Student: The target is a bacterial Activator of Hsp90 ATPase homologue 1/2-like C-terminal domain-containing protein: MNPDLDLSFTRTVDVAPELVWKAWTTPDHLKKWFTPAPWKTIHAEVDLTPGGKFHTVMESPEGERFPNTGCYLEVVPNRKLVWTGALLPGYRPANLGADVPFVFTAIIVLEPSGSGTKYTATVMHSTADGRQKHEAMGFHTGWGKALDQLVALAKTM

The starting nanobody, numbered sequentially, is: QVQLVESGGGLVQAGGSLRLSCTASGRDLSGLTFAWFRQAPGKEREFLATVNWLDGKTYYMDSVKGRFTISRDKGKNTVYLQMDSLKPEDTAVYYCTALPIPHIGPVYWGQGTQVTVSS

In silico complex, binder last:
């Protein structure tokens, strides 16, 4: 954890780690929770292996569609998922352009906690400026709302 | 499609004030955070400040804290940047941006408005 470059939060949620994992790694589930409302994820592809494709398409309330492609870096079933927007599948550096305000690598750690999960998300940035932009733009609120949506979905699985 | 249109740029003498406006179109802006950036000739874009559309919460970079104020008016679908105590170093094209949070997502950009601060 580097506080100058990283953002993180931890929450205990009342769904089992296997359900949290399934919500993260099943495309049909991802589409139901991954993007905080009123935006939505209308398409997802998961090639669950290091260097494998992680692809989503977000849709705005106006119907405009935005693809995002990156890859997984580490996959430990039911325990740890690492993915990045900085690399394309197969680890090719992404060309994100000057208009992208920040890019990050995300580490999701799931620890059993009774019948639930201690959920930790850590998001690593390349610069302090990127970290500060991400926080200023609402990292805690947005990632927290997405997790709320994940938990609500998992309770119906 | 969200479209952002900036206005209010112009020429101002050092020590003066200027208010920029960014008018947004869209059916539901509640999922967006709005930001101001600027870009001086030969420089990288500089992040200045944000306001969350729904709750009005703001953040400022140290370079402008105390001199610039970001705000929004939901009734007018408009985000403002009030710039006070302007310096020649504030000369730049100012851009309004918006993006959904928290994931890597699209960034909507306005076309920019020129601010020139004369000594």
């Amino acid at each position: 954890m580097n506080p100058d470059l990283d953002l993180s939060f931890t929450r205990t949620v009342d769904v089992a780690p296997e359900l949290v994992w399934k919500a993260w790694t099943t495309p049909d589930h991802l589409k139901k929770w991954f993007t905080p409302a009123p935006w939505k994820t209308i398409h997802a592809e998961v090639d669950l292996t290091p260097g494998g494709k992680f692809h989503t398409v977000m849709e705005s309330p106006e119907g405009e569609r935005f693809p995002n492609t990156g890859c997984y870096l580490e996959v430990v079933p039911n325990r740890k998922l690492v993915w990045t927007g900085a690399l394309l599948p197969g680890y090719r550096p992404a060309n994100l352009g000057a208009d992208v305000p920040f890019v990050f690598t995300a580490i999701i750690v799931l620890e059993p906690s009774g019948s639930g999960t201690k959920y930790t998300a850590t998001v690593m940035h390349s610069t302090a400026d990127g970290r500060q932009k991400h926080e200023a733009m609402g990292f805690h609120t947005g990632w927290g709302k997405a997790l709320d949506q994940l938990v609500a979905l998992a309770k119906t699985m | 499609q969200v479209q952002l249109v900036e206005s209010g740029g112009g020429l101002v003498q050092a020590g003066g004030s200027l208010r920029l406006s960014c008018t947004a179109s869209g059916r539901d802006l509640s999922g967006l955070t709005f930001a101001w950036f600027r870009q001086a000739p030969g420089k990288e874009r500089e992040f200045l400040a944000t306001v969350n559309w729904l709750d009005g919460k703001t953040y400022y970079m140290d370079s402008v804290k105390g001199r610039f104020t970001i705000s929004r008016d939901k009734g007018k679908n408009t985000v403002y940047l009030q710039m006070d105590s302007l310096k020649p170093e504030d000369t730049a094209v100012y851009y309004c941006t918006a993006l959904p949070i928290p994931h890597i997502g699209p960034v909507y950009w306005g076309q920019g408005t020129q601010v020139t601060v004369s000594s």

Tutor: All structures and binding effects here are computed predictions, untested by experiment.

Student: In the binder's CDR3 loop, Leu99 touches target Met137. How does binding shift, if at all, with phenylalanine in place of Leu99?

Tutor: Predicted binding shifts upward, making this the current lead. The ring keeps that contact while the binder repositions, bringing its Ile101 against target Pro36 and Met58. A larger hydrophobic group may fit better here.

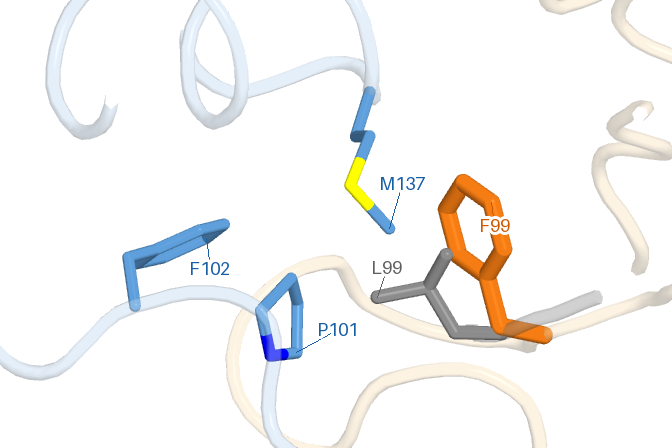
Phenylalanine (orange) in place of Leu99 (gray), with target Pro101, Phe102 and Met137 (blue). The close-ups each come from a single predicted structure, whose polar contacts are dashed; the text counts only contacts that most of the models share.

Student: Binder Pro102 meets target Phe102, His134, Met137 and Gly138. True or false: glycine in place of Pro102 binds about equally?

Tutor: False; predicted binding improves, and the mutation stays. Glycine forms a backbone-to-backbone hydrogen bond with target Met137, plausibly helped by the flexibility and amide hydrogen that proline lacks.

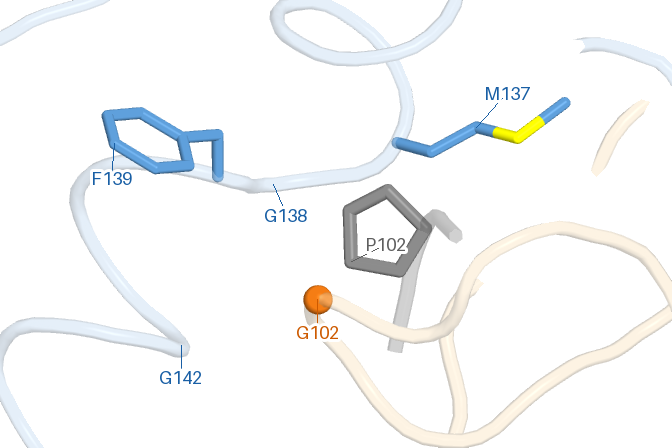
Glycine in place of Pro102, old binder overlaid on the new pose, near target Met137 and Gly138.

Student: Binder His103 rests against target Met58. Is arginine in place of His103 a gain, a loss or neutral?

Tutor: A predicted gain, carried forward. Arginine keeps that contact and reaches target Phe34, hydrogen-bonding to its backbone. Its length and hydrogen-donating tip probably both help.

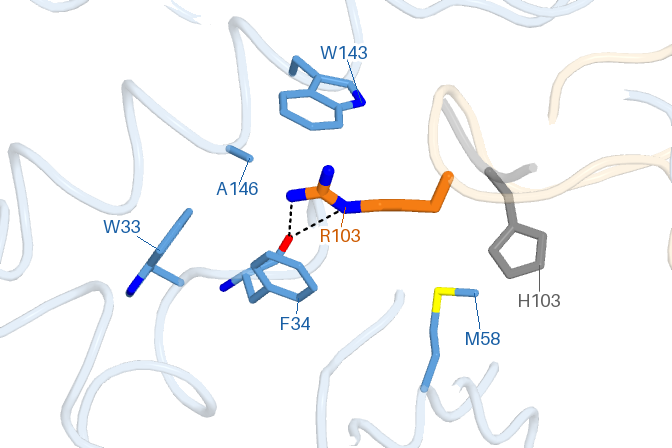
Arginine in place of His103, near target Phe34, Met58 and Trp143.

Student: In the binder's CDR1, Asp28 touches target Pro38 and Pro61. Would tyrosine in place of Asp28 beat the current lead?

Tutor: Probably not; it is predicted to fall far short. Tyrosine retains only target Pro61, suggesting that a bulky ring fits poorly here.

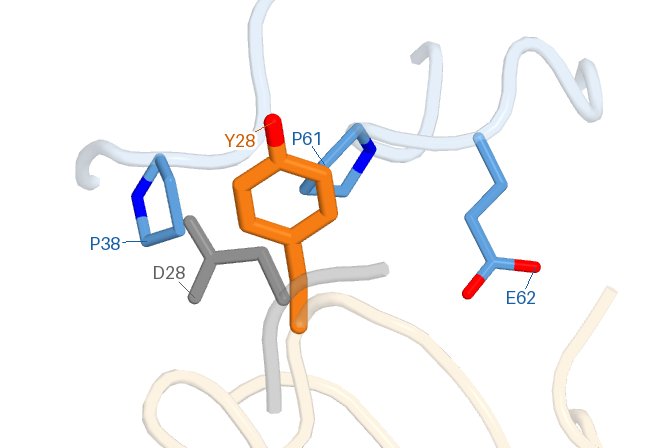
Tyrosine in place of Asp28, near target Pro38, Pro61 and Glu62.

Student: Binder Gly105 grazes target Pro101, Phe102 and Met137. Would isoleucine in place of Gly105 raise or lower binding?

Tutor: Lower it, by prediction. Isoleucine reaches target Val100, but binder Phe37 and Phe47 lose target Met137. The branched side chain may disturb the surrounding fit.

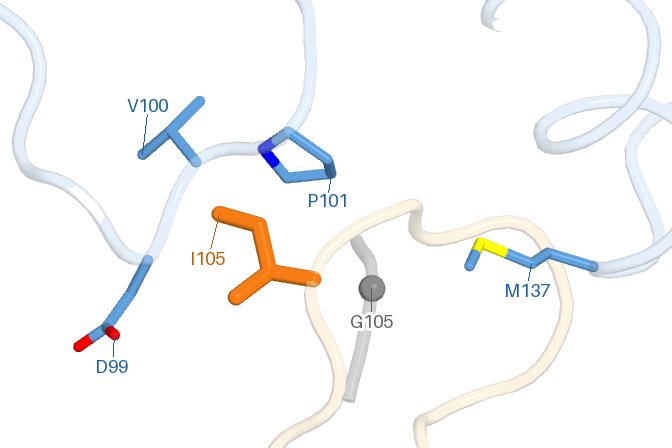
Isoleucine in place of Gly105, near target Val100, Pro101 and Met137.

Student: Binder Arg103 holds target Phe34 and Met58. How does binding respond to methionine in place of Arg103?

Tutor: Modeled binding shifts downward. Methionine lies against target Met58 and Phe66 but cannot supply the hydrogen bond to Phe34, so hydrophobic contact alone seems a poor substitute.

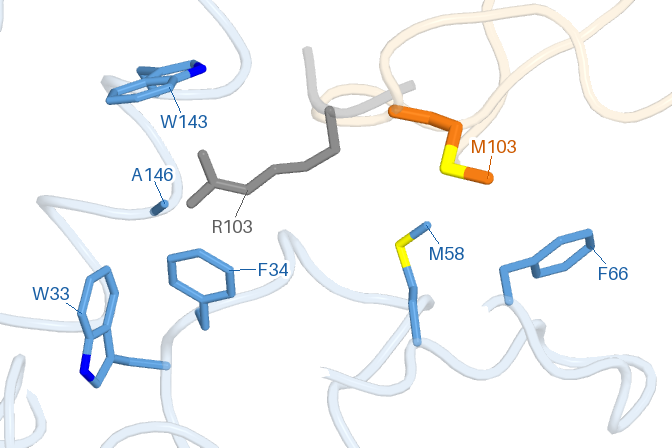
Methionine in place of Arg103, near target Phe34, Met58 and Phe66.

Student: In the binder's CDR2, Thr50 hydrogen-bonds to the backbone of target Ala136. Tyrosine in place of Thr50 matches the current lead: true or false?

Tutor: False; it is predicted to bind worse. Tyrosine touches that alanine without the bond, and binder Arg45 loses its salt bridge to target Asp99. Both losses may contribute.

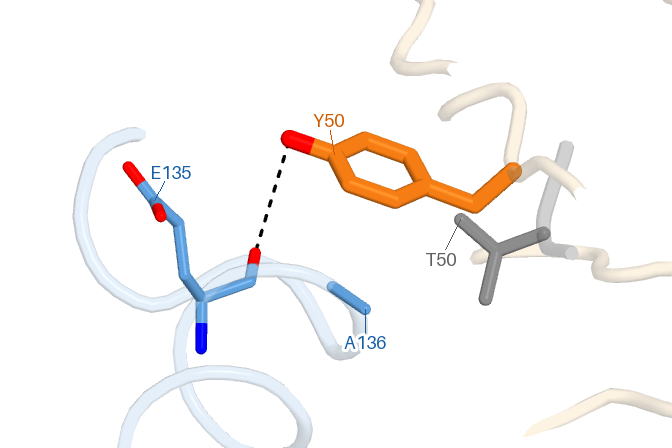
Tyrosine in place of Thr50, near target Glu135 and Ala136.

Student: Binder Arg27 hydrogen-bonds through its backbone to target Glu62, while binder Gly105 only brushes the target. How would you label serine in place of Arg27 plus proline in place of Gly105?

Tutor: A predicted loss. Serine adds a hydrogen bond to target Glu62 and proline meets target Phe102, but binder Ile101 loses target Gly138. Neither mutation can be blamed separately.

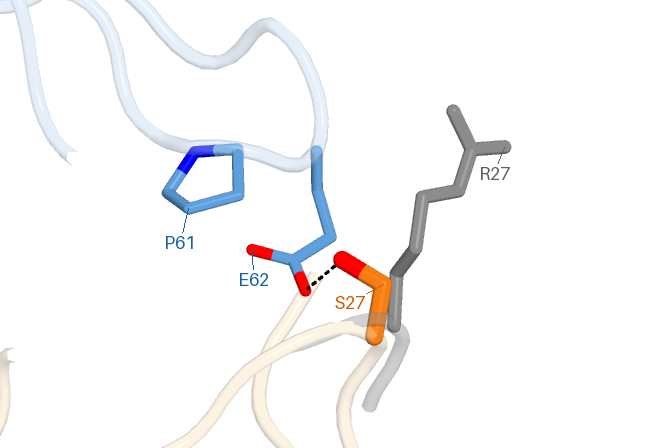
Serine in place of Arg27, near target Pro61 and Glu62.

Student: Binder Tyr59 lies against target Gln132, Glu135 and Ala136. If built, would a variant with phenylalanine in place of Tyr59 beat the current lead?

Tutor: Probably not; they are predicted to be about even, so tyrosine stays. Phenylalanine keeps the same contacts, suggesting the hydroxyl adds little in this pose.

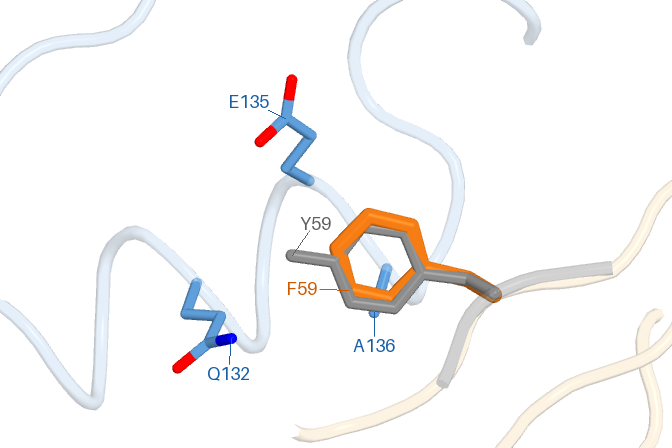
Phenylalanine in place of Tyr59, near target Gln132, Glu135 and Ala136.

Student: Binder Thr33 now has no consistent target partner. Would alanine in place of Thr33 strengthen or weaken binding?

Tutor: It is expected to strengthen it, and becomes the current lead. Alanine has no consistent partner either, so the benefit may be indirect: binder Arg103 gains target Thr35, though other contacts disappear.

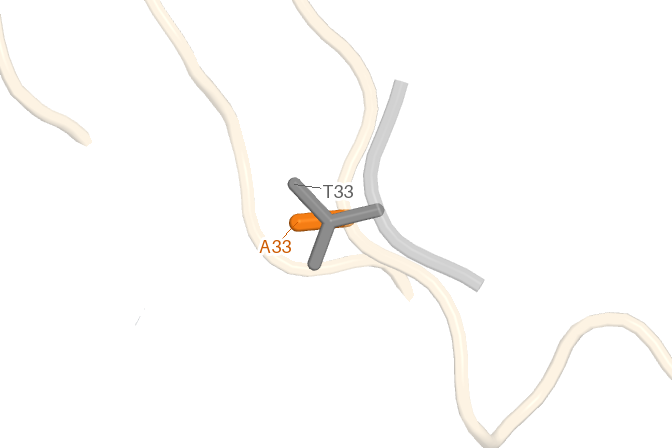
Alanine in place of Thr33, with no target residue close enough to draw.

Student: Binder Pro100 sits against target Trp39 and Met58. Does binding shift with leucine in place of Pro100?

Tutor: It shifts downward in the predictions. Leucine keeps both partners, but binder Ile101 loses target Gly142 and binder Arg103 loses target Thr35. Proline's rigidity may position these neighbors.

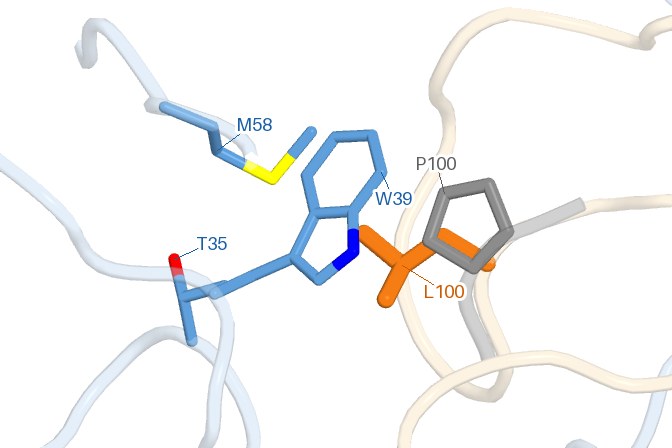
Leucine in place of Pro100, near target Thr35, Trp39 and Met58.

Student: Now combine leucine in place of Pro100 with threonine in place of Asp28, which touches target Pro38 and Pro61. Is it true that binding stays about equal?

Tutor: No; computed binding is worse. Both positions keep their partners, but the same contacts with target Gly142 and Thr35 vanish, perhaps again reflecting altered loop shape.

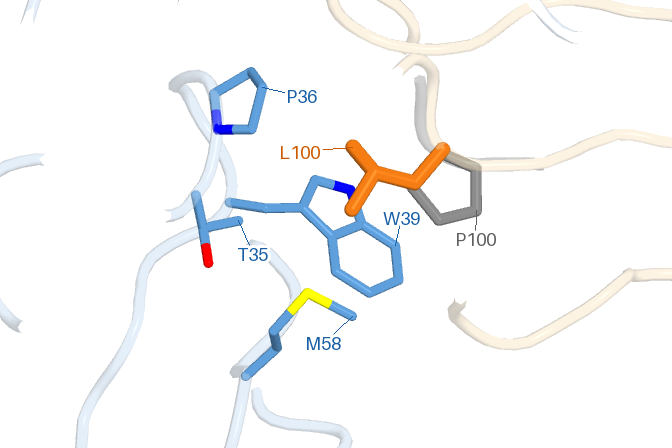
Leucine in place of Pro100, near target Pro36, Trp39 and Met58.

Student: And threonine in place of Asp28 alone, beside those same target prolines: gain, loss or neutral?

Tutor: A large predicted loss. Threonine touches both prolines, though binder Arg27 loses target Pro61 and binder Arg103 loses target Thr35. Since tyrosine also fares badly, aspartate's charge or shape may matter. The contacts don't explain why the double mutation suffers less.

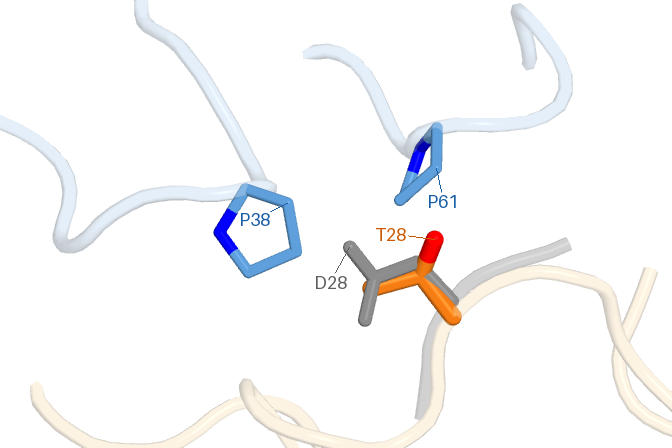
Threonine in place of Asp28, near target Pro38 and Pro61.

Student: Binder Leu32 touches target Trp39, and binder Gly105 now skims target Met58. Would tyrosine in place of Leu32 with asparagine in place of Gly105 outdo the current lead?

Tutor: Probably not; predicted binding is far weaker. Tyrosine adds target Pro61 and a hydrogen bond to Glu62, while asparagine grazes target Val100 and Pro101. The binder shifts and its Arg27 loses those same Pro61 and Glu62 partners, possibly through competition, but neither mutation is isolated.

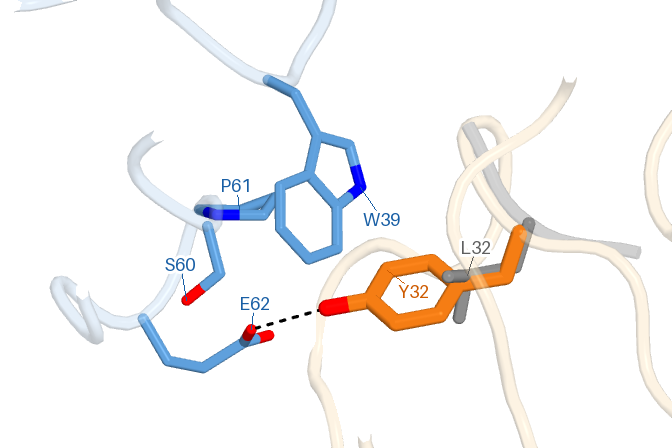
Tyrosine in place of Leu32, near target Trp39, Pro61 and Glu62.

Student: Binder Ile104 touches target Phe102 and Phe104, and its backbone hydrogen-bonds to target Asn68. Would proline in place of Ile104, with asparagine in place of Gly105, raise or lower binding?

Tutor: Raise it, the predictions say, and both are kept. Proline retains the aromatic partners without the bond; asparagine brushes target Asn68 and Val100. The binder resettles, restoring its Arg45 salt bridge to target Asp99. A stiffer loop may help, but credit belongs to the pair.

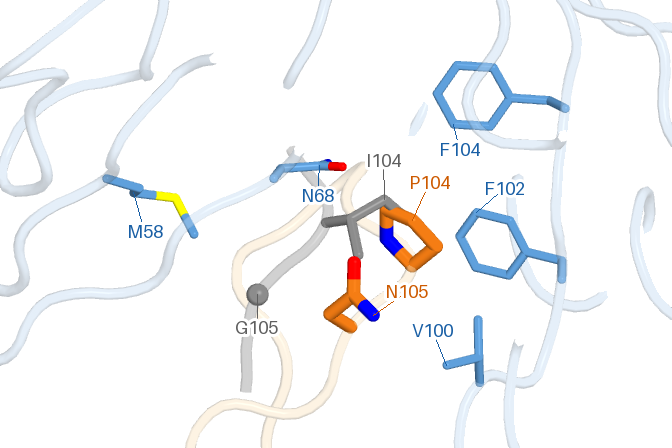
Proline in place of Ile104 and asparagine in place of Gly105, near target Asn68, Val100, Phe102 and Phe104.

Student: Binder Phe99 now contacts target Pro101 and Met137. Which way, if either, does serine in place of Phe99 move binding?

Tutor: Downward, as modeled. Serine scarcely reaches target Lys133 and Met137, and is probably too small and polar to replace the ring.

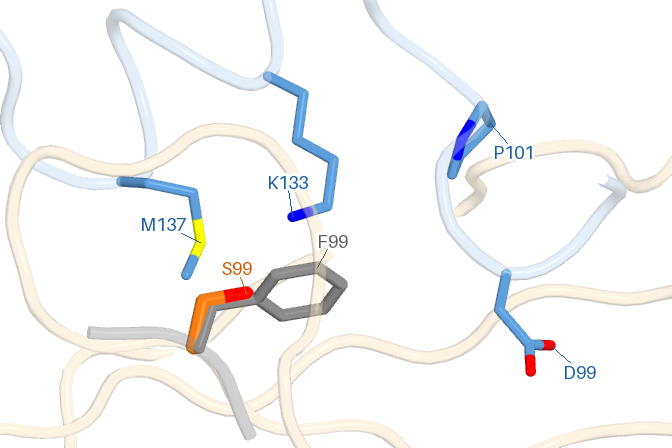
Serine in place of Phe99, near target Pro101, Lys133 and Met137.

Student: Binder Gly31 makes no lasting target contact. True or false: leucine in place of Gly31 leaves binding about equal?

Tutor: False; predicted binding improves, and leucine stays. It reaches target Pro36, Trp39 and Lys145, likely covering nonpolar surface that glycine leaves unused.

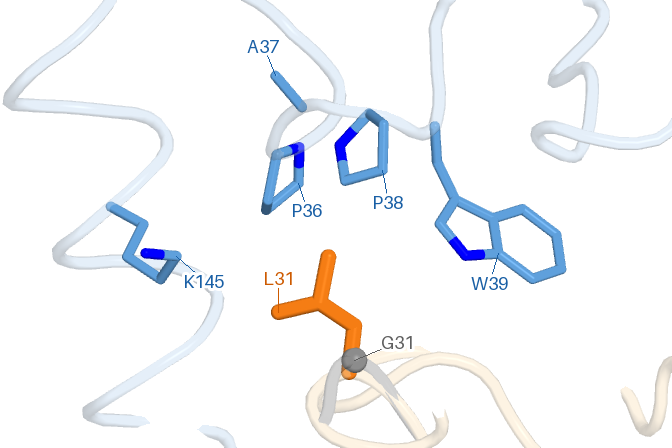
Leucine in place of Gly31, near target Pro36, Trp39 and Lys145.

Student: Which design comes out best overall?

Tutor: This variant, predicted to bind far better than the start. It carries Leu31, Ala33, Phe99, Gly102, Arg103, Pro104 and Asn105: QVQLVESGGGLVQAGGSLRLSCTASGRDLSLLAFAWFRQAPGKEREFLATVNWLDGKTYYMDSVKGRFTISRDKGKNTVYLQMDSLKPEDTAVYYCTAFPIGRPNPVYWGQGTQVTVSS

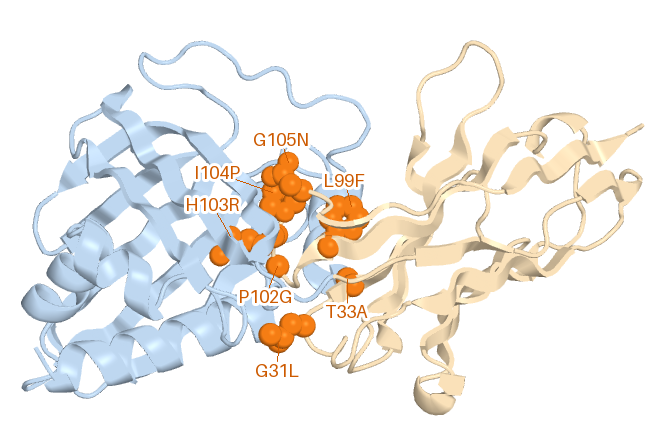
The final complex, with the target pale blue, the binder pale orange and changed side chains as orange spheres.

Student: What does this target want from a binder?

Tutor: The predictions favor hydrophobic contact: binder Leu31 and Pro100 against target Trp39, an aromatic binder Phe99 against target Pro101 and Met137, and binder Pro104, paired with Asn105, against target Phe102 and Phe104. They also favor hydrogen bonds to the target's backbone, from a flexible Gly102 and a long Arg103 in the binder. In support, binder Arg45 forms a salt bridge with target Asp99.

They favor keeping the binder's Asp28 and Thr50, and disfavor serine at its position 99, leucine at 100, methionine at 103 and isoleucine at 105. New contacts alone do not ensure better predicted binding, especially when established ones are lost.